Q: How does an antibody grip a site that mixes charged side chains, which are costly to pull out of water, with exposed hydrophobic ones?

A: It must replace the water's hydrogen bonds while covering the nonpolar surface. Here the target is ADP-ribosyl-(dinitrogen reductase) hydrolase from Xanthomonadales. All structures and outcomes are computed, and none is confirmed by experiment.

Q: Take this target sequence: MDNIKISKATLDKLKSKHDLTEKDVFEAIANRSGHLLRDTREKHRTDPPTMWFVAYTNHRRLIKVCVMQRDDGIHVKTAYDANETEIIIYRVHGKPTDF

And this starting Fv: VH: QVQLPESGPRLVKPSETLSLTCSVSGESISSQVLSLTWIRQHPGKGLEWIGNIYNIGYIAYSPSLKTRLTISIDTSKNQFYLRLNSATAADTAVYYCARVKYTVIDPDGLTVKSDVWGQGTTVTVSS VL: DIVMTQSPLSLPVTPGEPASISCRSSQSFNPDSQNDTIDWYLQKPGQSPQLLIYLVSKRLSGVPDRFSGSGSGTYFTLKISRVEAEDVGVYYCMQRNYFPPTFGQGTKVEIK

Numbering runs sequentially along each chain, and the reference is the best design so far. Heavy-chain Leu110 packs on target Thr85 and Ile88. Would L110Y be predicted to mature affinity?

A: No, predicted affinity erodes, and no reliable pose emerges. Tyrosine's hydroxyl may be ill suited to this largely nonpolar spot.

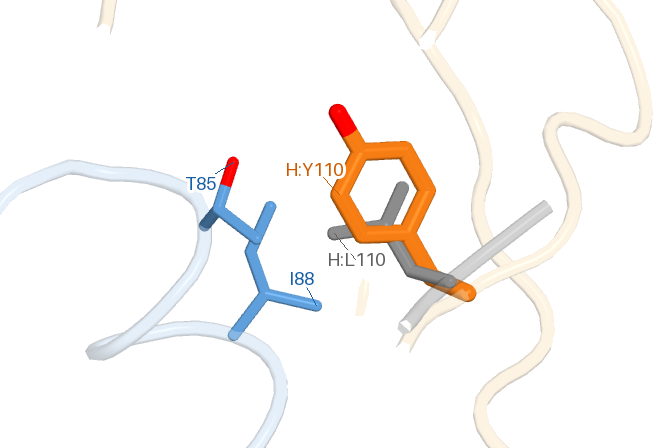
Heavy-chain L110Y beside target Thr85 and Ile88, with the old side chain gray, the new one orange and target residues blue. Here and below, any dashes link polar atoms that lie close in one sampled model; the description keeps to bonds found in a majority of the models.

Q: Does heavy-chain L110G, replacing the same leucine, gain or lose affinity?

A: It loses a great deal in the prediction, and its placement is uncertain. Glycine presumably leaves target Thr85 and Ile88 uncovered.

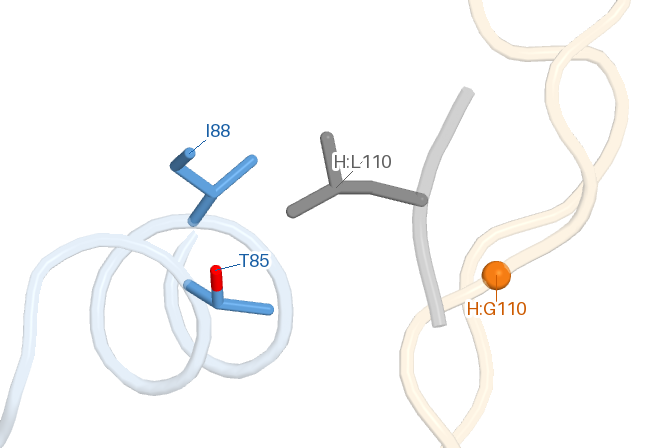
Heavy-chain L110G with target Thr85 and Ile88.

Q: Heavy-chain Ile56 packs on target Phe99. Light-chain Asp32 salt-bridges target Lys13 and hydrogen-bonds to Arg41, Lys64, Thr78 and Tyr80, while light-chain Asn97 grazes target Asn83. Does heavy-chain I56T + light-chain D32L + N97A retain less affinity?

A: Yes, far less is predicted, with no dependable pose. Losing the salt bridge is a plausible cause, though the edits cannot be separated.

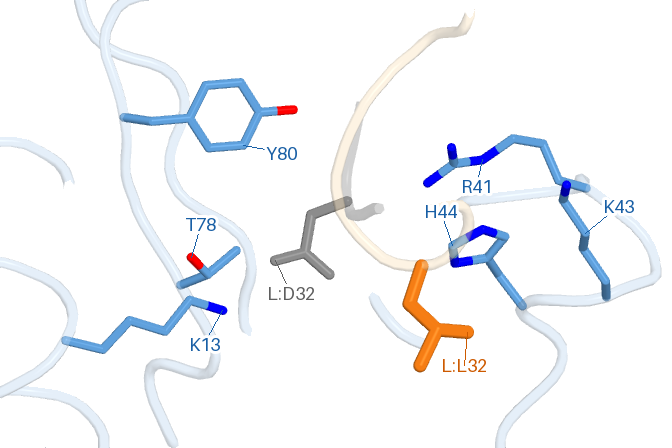
Light-chain D32L, overlaid on the reference pose, near target Lys13, Arg41, Thr78 and Tyr80.

Q: Heavy-chain Tyr54 packs on target Glu84, Ile87 and Ile88, and light-chain Arg96 salt-bridges that glutamate. Does heavy-chain Y54T + L110N + light-chain R96M improve or spoil binding?

A: It badly spoils predicted binding, leaving the pose unresolved. Giving up nonpolar packing and a charge pair together is probably too costly.

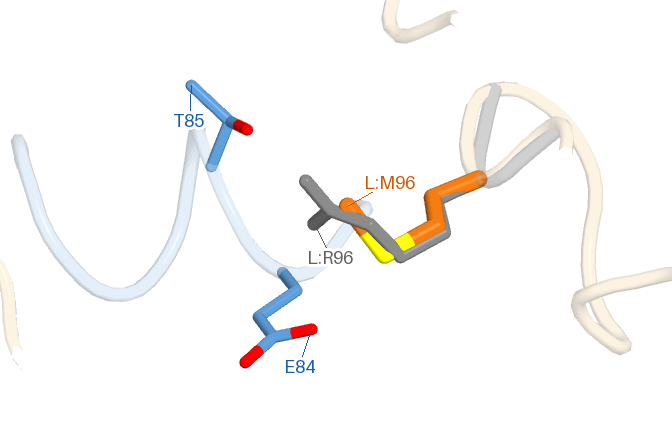
Light-chain R96M, overlaid on the reference pose, near target Glu84 and Thr85.

Q: Heavy-chain Ser35 and Asp108 hydrogen-bond to target Glu84 and Thr40, respectively. Would heavy-chain S35P + Y54R + D108Y outcompete the reference?

A: No, it is expected to lose. Without a trustworthy pose, lost hydrogen bonds and backbone strain from proline are only guesses.

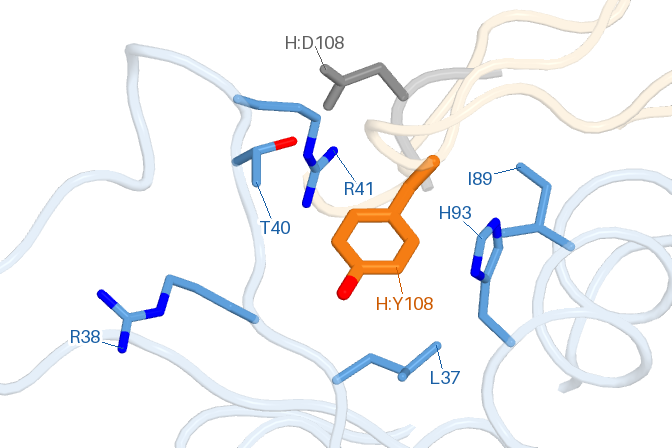
Heavy-chain D108Y near target Leu37, Thr40 and Arg41.

Q: Light-chain Gln34 hydrogen-bonds to target Arg41 and Glu86 and packs on Trp52. Will heavy-chain S35A + I56V + light-chain Q34P engage the target more strongly?

A: No, about as strongly in the model. Light-chain Pro34 rests on target Arg41, while the edited heavy-chain residues make no lasting contact. New hydrogen bonds may compensate, from heavy-chain Tyr54 to target Glu84 and heavy-chain Asp108 to the target backbone. The reference stays.

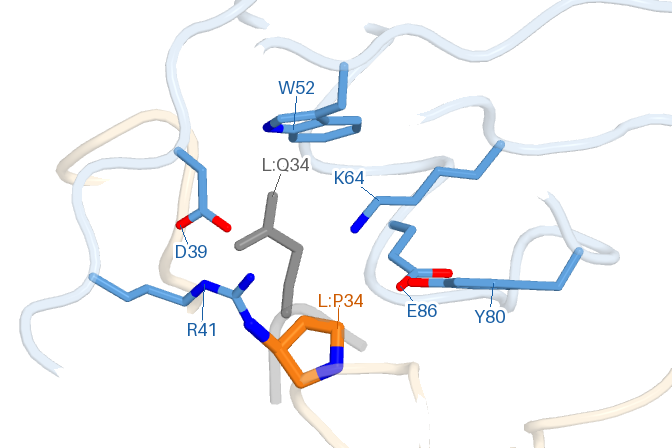
Light-chain Q34P near target Arg41, Trp52 and Glu86.

Q: Heavy-chain Gly109 skims target Ile89. Would heavy-chain Y54F + G109I + light-chain D32A, which also alters the contacts with target Glu84 and Lys13, mature affinity?

A: No, computed affinity erodes and no clear pose forms. Removing the light-chain carboxylate is again a suspect, though not a proven one.

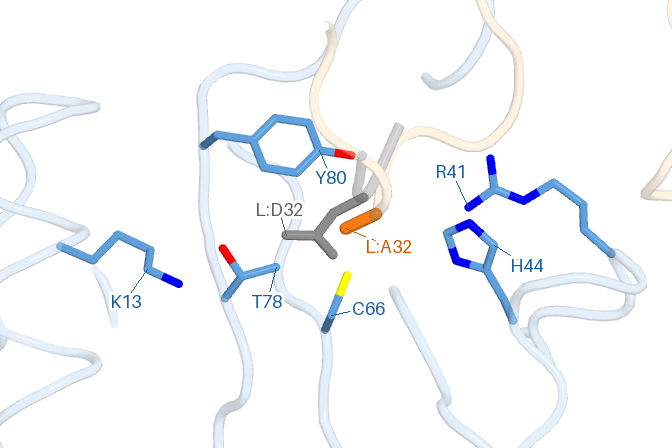
Light-chain D32A near target Lys13, Arg41, Thr78 and Tyr80.

Q: Heavy-chain Tyr58 packs on target Tyr56, Leu62 and Ile87. Does heavy-chain Y58T + light-chain D32E + Q34P gain or lose affinity?

A: It gains predicted affinity and becomes the reference. Heavy-chain Thr58 packs on target Phe99, and light-chain Pro34 on target Arg41. Light-chain Glu32 keeps the bonds to target Lys13 and Thr78 and adds one to His18, while heavy-chain Ser35 and Tyr102 lose theirs to target Glu84. The longer acid may fit better, but the credit is shared.

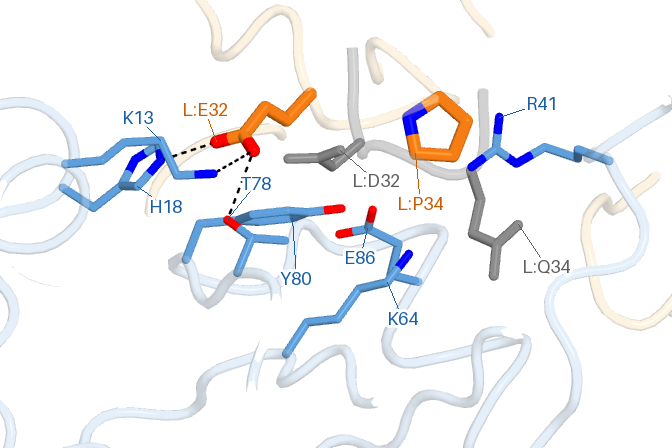
Light-chain D32E + Q34P near target Lys13, His18, Arg41 and Thr78.

Q: Light-chain Asn35 packs on target Thr85, and its backbone bonds to Asn83. Does heavy-chain G109W + light-chain P34T + N35G retain less affinity?

A: Yes, the model gives it less. Light-chain Thr34 bonds to target Glu86 through its backbone, but light-chain Gly35 gives up the asparagine's contacts, and heavy-chain Trp109 hardly reaches target Ile89. Light-chain Glu32 also loses target His18, perhaps because the loop loosens.

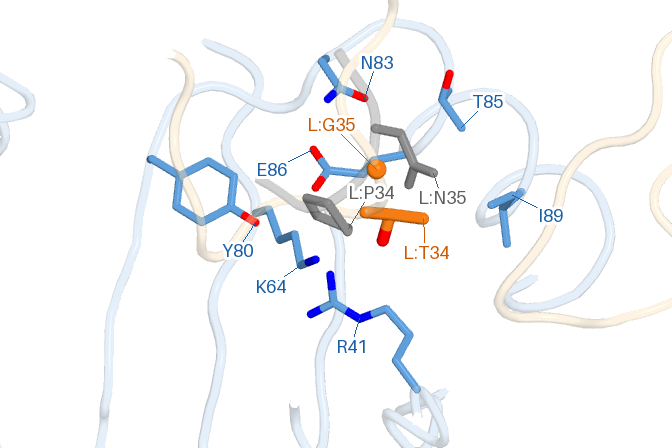
Light-chain P34T + N35G near target Arg41, Asn83, Thr85 and Glu86.

Q: At those positions beside target Thr85, Ile88 and Ile89, does heavy-chain G109E + L110F + light-chain N35F improve or spoil binding?

A: It improves predicted binding, so these edits carry forward. Heavy-chain Phe110 covers all three target residues. Light-chain Phe35 keeps the backbone bond to target Asn83 and packs on Thr85, Glu86 and Ile89. Heavy-chain Glu109 makes no stable contact, so broader nonpolar coverage of the helix is the likelier explanation.

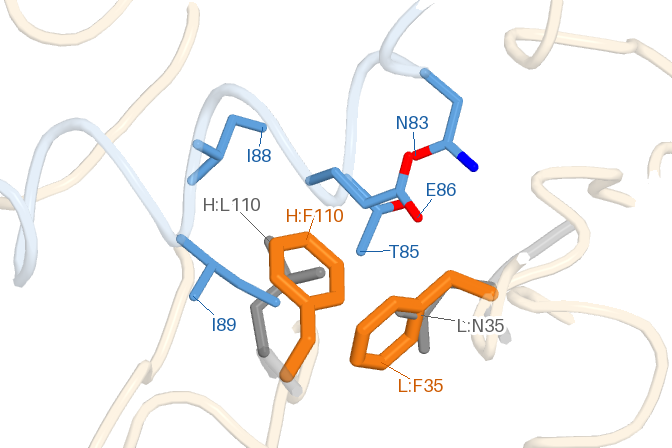
Light-chain N35F + heavy-chain L110F against target Thr85, Glu86, Ile88 and Ile89.

Q: Heavy-chain Val33 brushes target Val92, heavy-chain Ser35 now lacks a regular partner, and light-chain Asn97 hydrogen-bonds to target Asn83. Would heavy-chain V33T + S35V + light-chain N97T outcompete the reference?

A: No, it is predicted to lose. Light-chain Thr97 touches target Asn83 without the hydrogen bond, and heavy-chain Thr33 falls out of contact. Heavy-chain Val35 grazes target Glu84, while heavy-chain Tyr54 and light-chain Arg96 stop packing there, which may contribute.

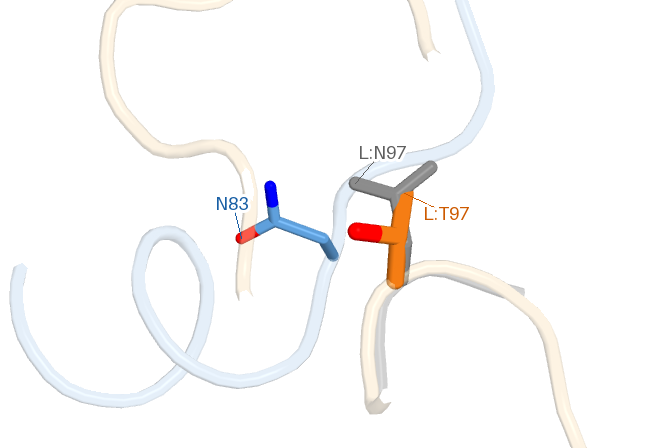
Light-chain N97T beside target Asn83.

Q: Heavy-chain Asn52 only just meets target Glu84. Will N52L engage the target more strongly?

A: No, modelled binding is about the same, and the edit is dropped. Leucine is equally peripheral, and heavy-chain Tyr54 regaining contact with target Ile88 apparently adds little.

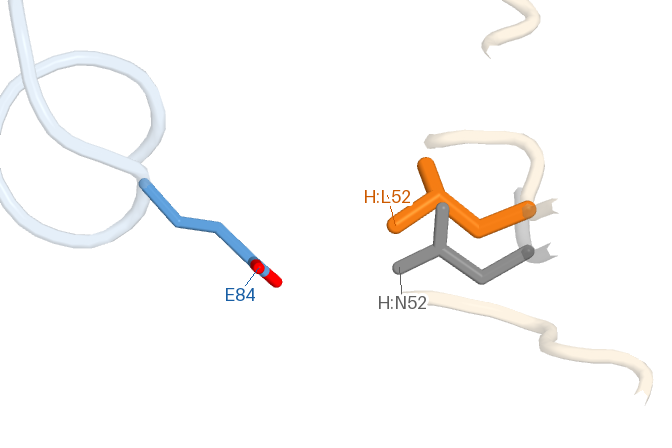
Heavy-chain N52L beside target Glu84.

Q: Heavy-chain Tyr54 packs on target Glu84, heavy-chain Gly57 has no consistent contact, and light-chain Asn97 bonds to target Asn83. Would heavy-chain Y54P + G57Y + light-chain N97I mature affinity?

A: No, predicted affinity erodes sharply. Heavy-chain Pro54 still meets target Glu84 and heavy-chain Tyr57 reaches target Arg91 and Phe99, but light-chain Ile97 loses the hydrogen bond. Packing on target Leu37, Tyr80 and Val92 also slips, suggesting a wider disturbance.

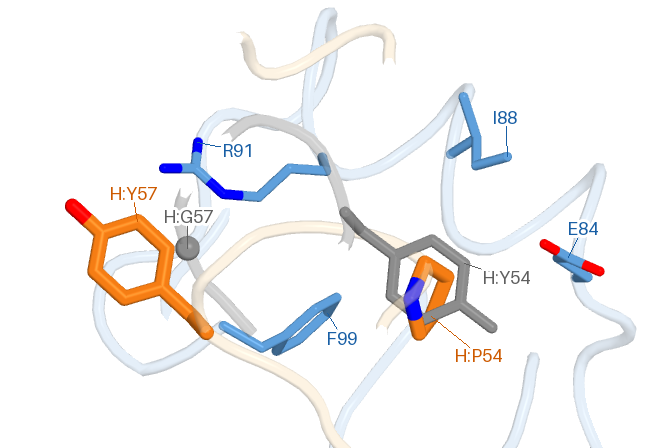
Heavy-chain Y54P + G57Y near target Glu84, Arg91 and Phe99.

Q: Heavy-chain Phe110 lies across target Thr85, Ile88 and Ile89. Does F110Q gain or lose affinity?

A: It loses heavily in the prediction. Glutamine keeps target Thr85 and Ile89 but not Ile88, and light-chain Arg96 loses its backbone bond to target Glu84. A polar amide is probably a poor cover for isoleucines.

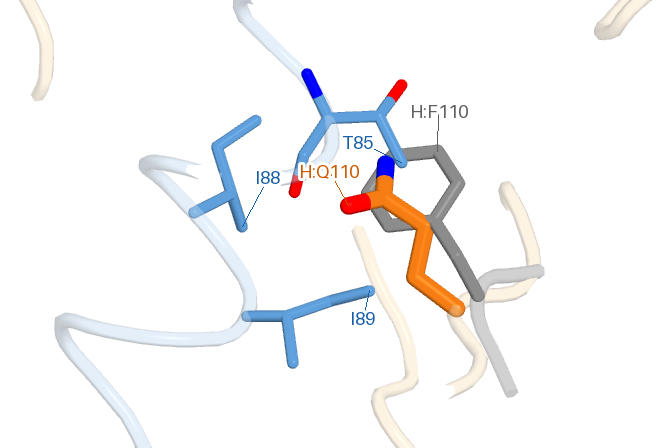
Heavy-chain F110Q with target Thr85, Ile88 and Ile89.

Q: Heavy-chain Asp106 skims target His93, as light-chain Thr37 does target Asn83 and Thr85. Does heavy-chain D106N + light-chain T37D retain less affinity?

A: No, it is predicted to hold more and becomes the reference. Heavy-chain Asn106 stays marginal, while light-chain Asp37 hydrogen-bonds to target Thr85 and the backbone of Glu84 and Thr85. A carboxylate plausibly suits the free amide groups at this helix's start, although neither edit appears alone. Light-chain Asn97 loses its bond to target Asn83.

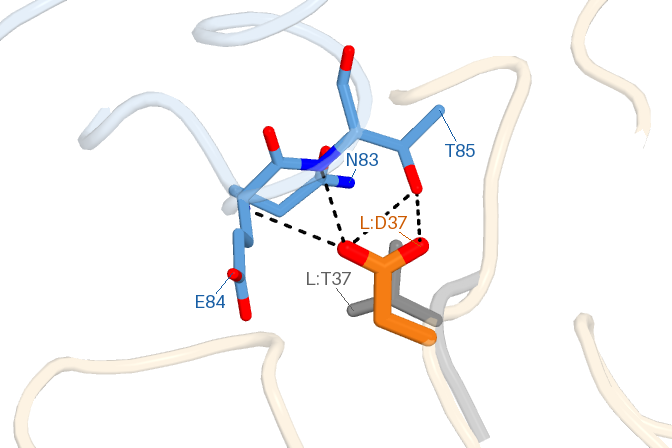
Light-chain T37D with target Asn83, Glu84 and Thr85.

Q: Light-chain Asn97 now only brushes target Ala82 and Asn83. Does N97E improve or spoil binding?

A: It improves computed binding and is kept. Glutamate restores the hydrogen bond to target Asn83, probably through its longer reach, and light-chain Arg96 gains one to target Thr85.

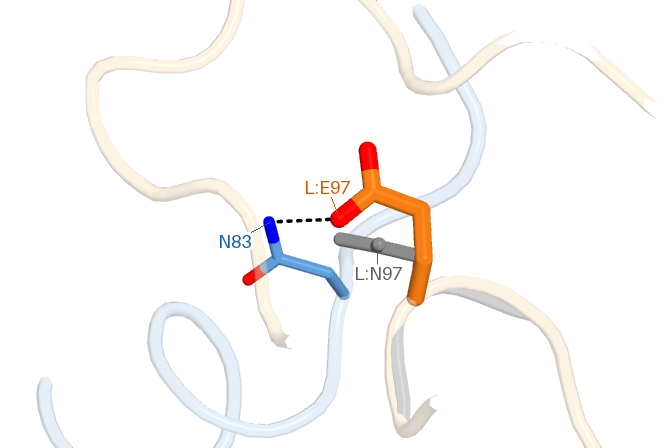
Light-chain N97E beside target Asn83.

Q: Which design is best overall?

A: That last mutant, predicted with a confident interface to bind far better than the start. It carries heavy-chain Y58T + D106N + G109E + L110F and light-chain D32E + Q34P + N35F + T37D + N97E.

Its sequence is: VH: QVQLPESGPRLVKPSETLSLTCSVSGESISSQVLSLTWIRQHPGKGLEWIGNIYNIGTIAYSPSLKTRLTISIDTSKNQFYLRLNSATAADTAVYYCARVKYTVINPDEFTVKSDVWGQGTTVTVSS VL: DIVMTQSPLSLPVTPGEPASISCRSSQSFNPESPFDDIDWYLQKPGQSPQLLIYLVSKRLSGVPDRFSGSGSGTYFTLKISRVEAEDVGVYYCMQREYFPPTFGQGTKVEIK

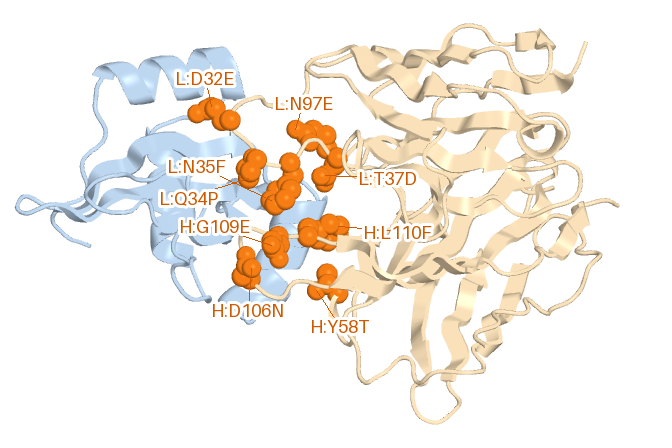
The final complex, with the target pale blue, the binder pale orange and changed side chains as orange spheres.

Q: What does this target want from a binder?

A: The predictions favor nonpolar cover on the helix bearing target Thr85, Ile88 and Ile89, supplied by heavy-chain Phe110 and light-chain Phe35. They favor acids at light-chain 32 for target Lys13 and His18, at light-chain 37 for the helix's start, and at light-chain 97 for target Asn83. The best design also keeps light-chain Arg96 and heavy-chain Tyr54 against target Glu84, and heavy-chain Asp108 against target Thr40.

They disfavor glycine, glutamine or tyrosine at heavy-chain 110. Less certainly, since these edits come in combinations, they argue against removing the acid at light-chain 32, replacing heavy-chain Tyr54, or giving up the hydrogen bond at light-chain 97 with nothing in return.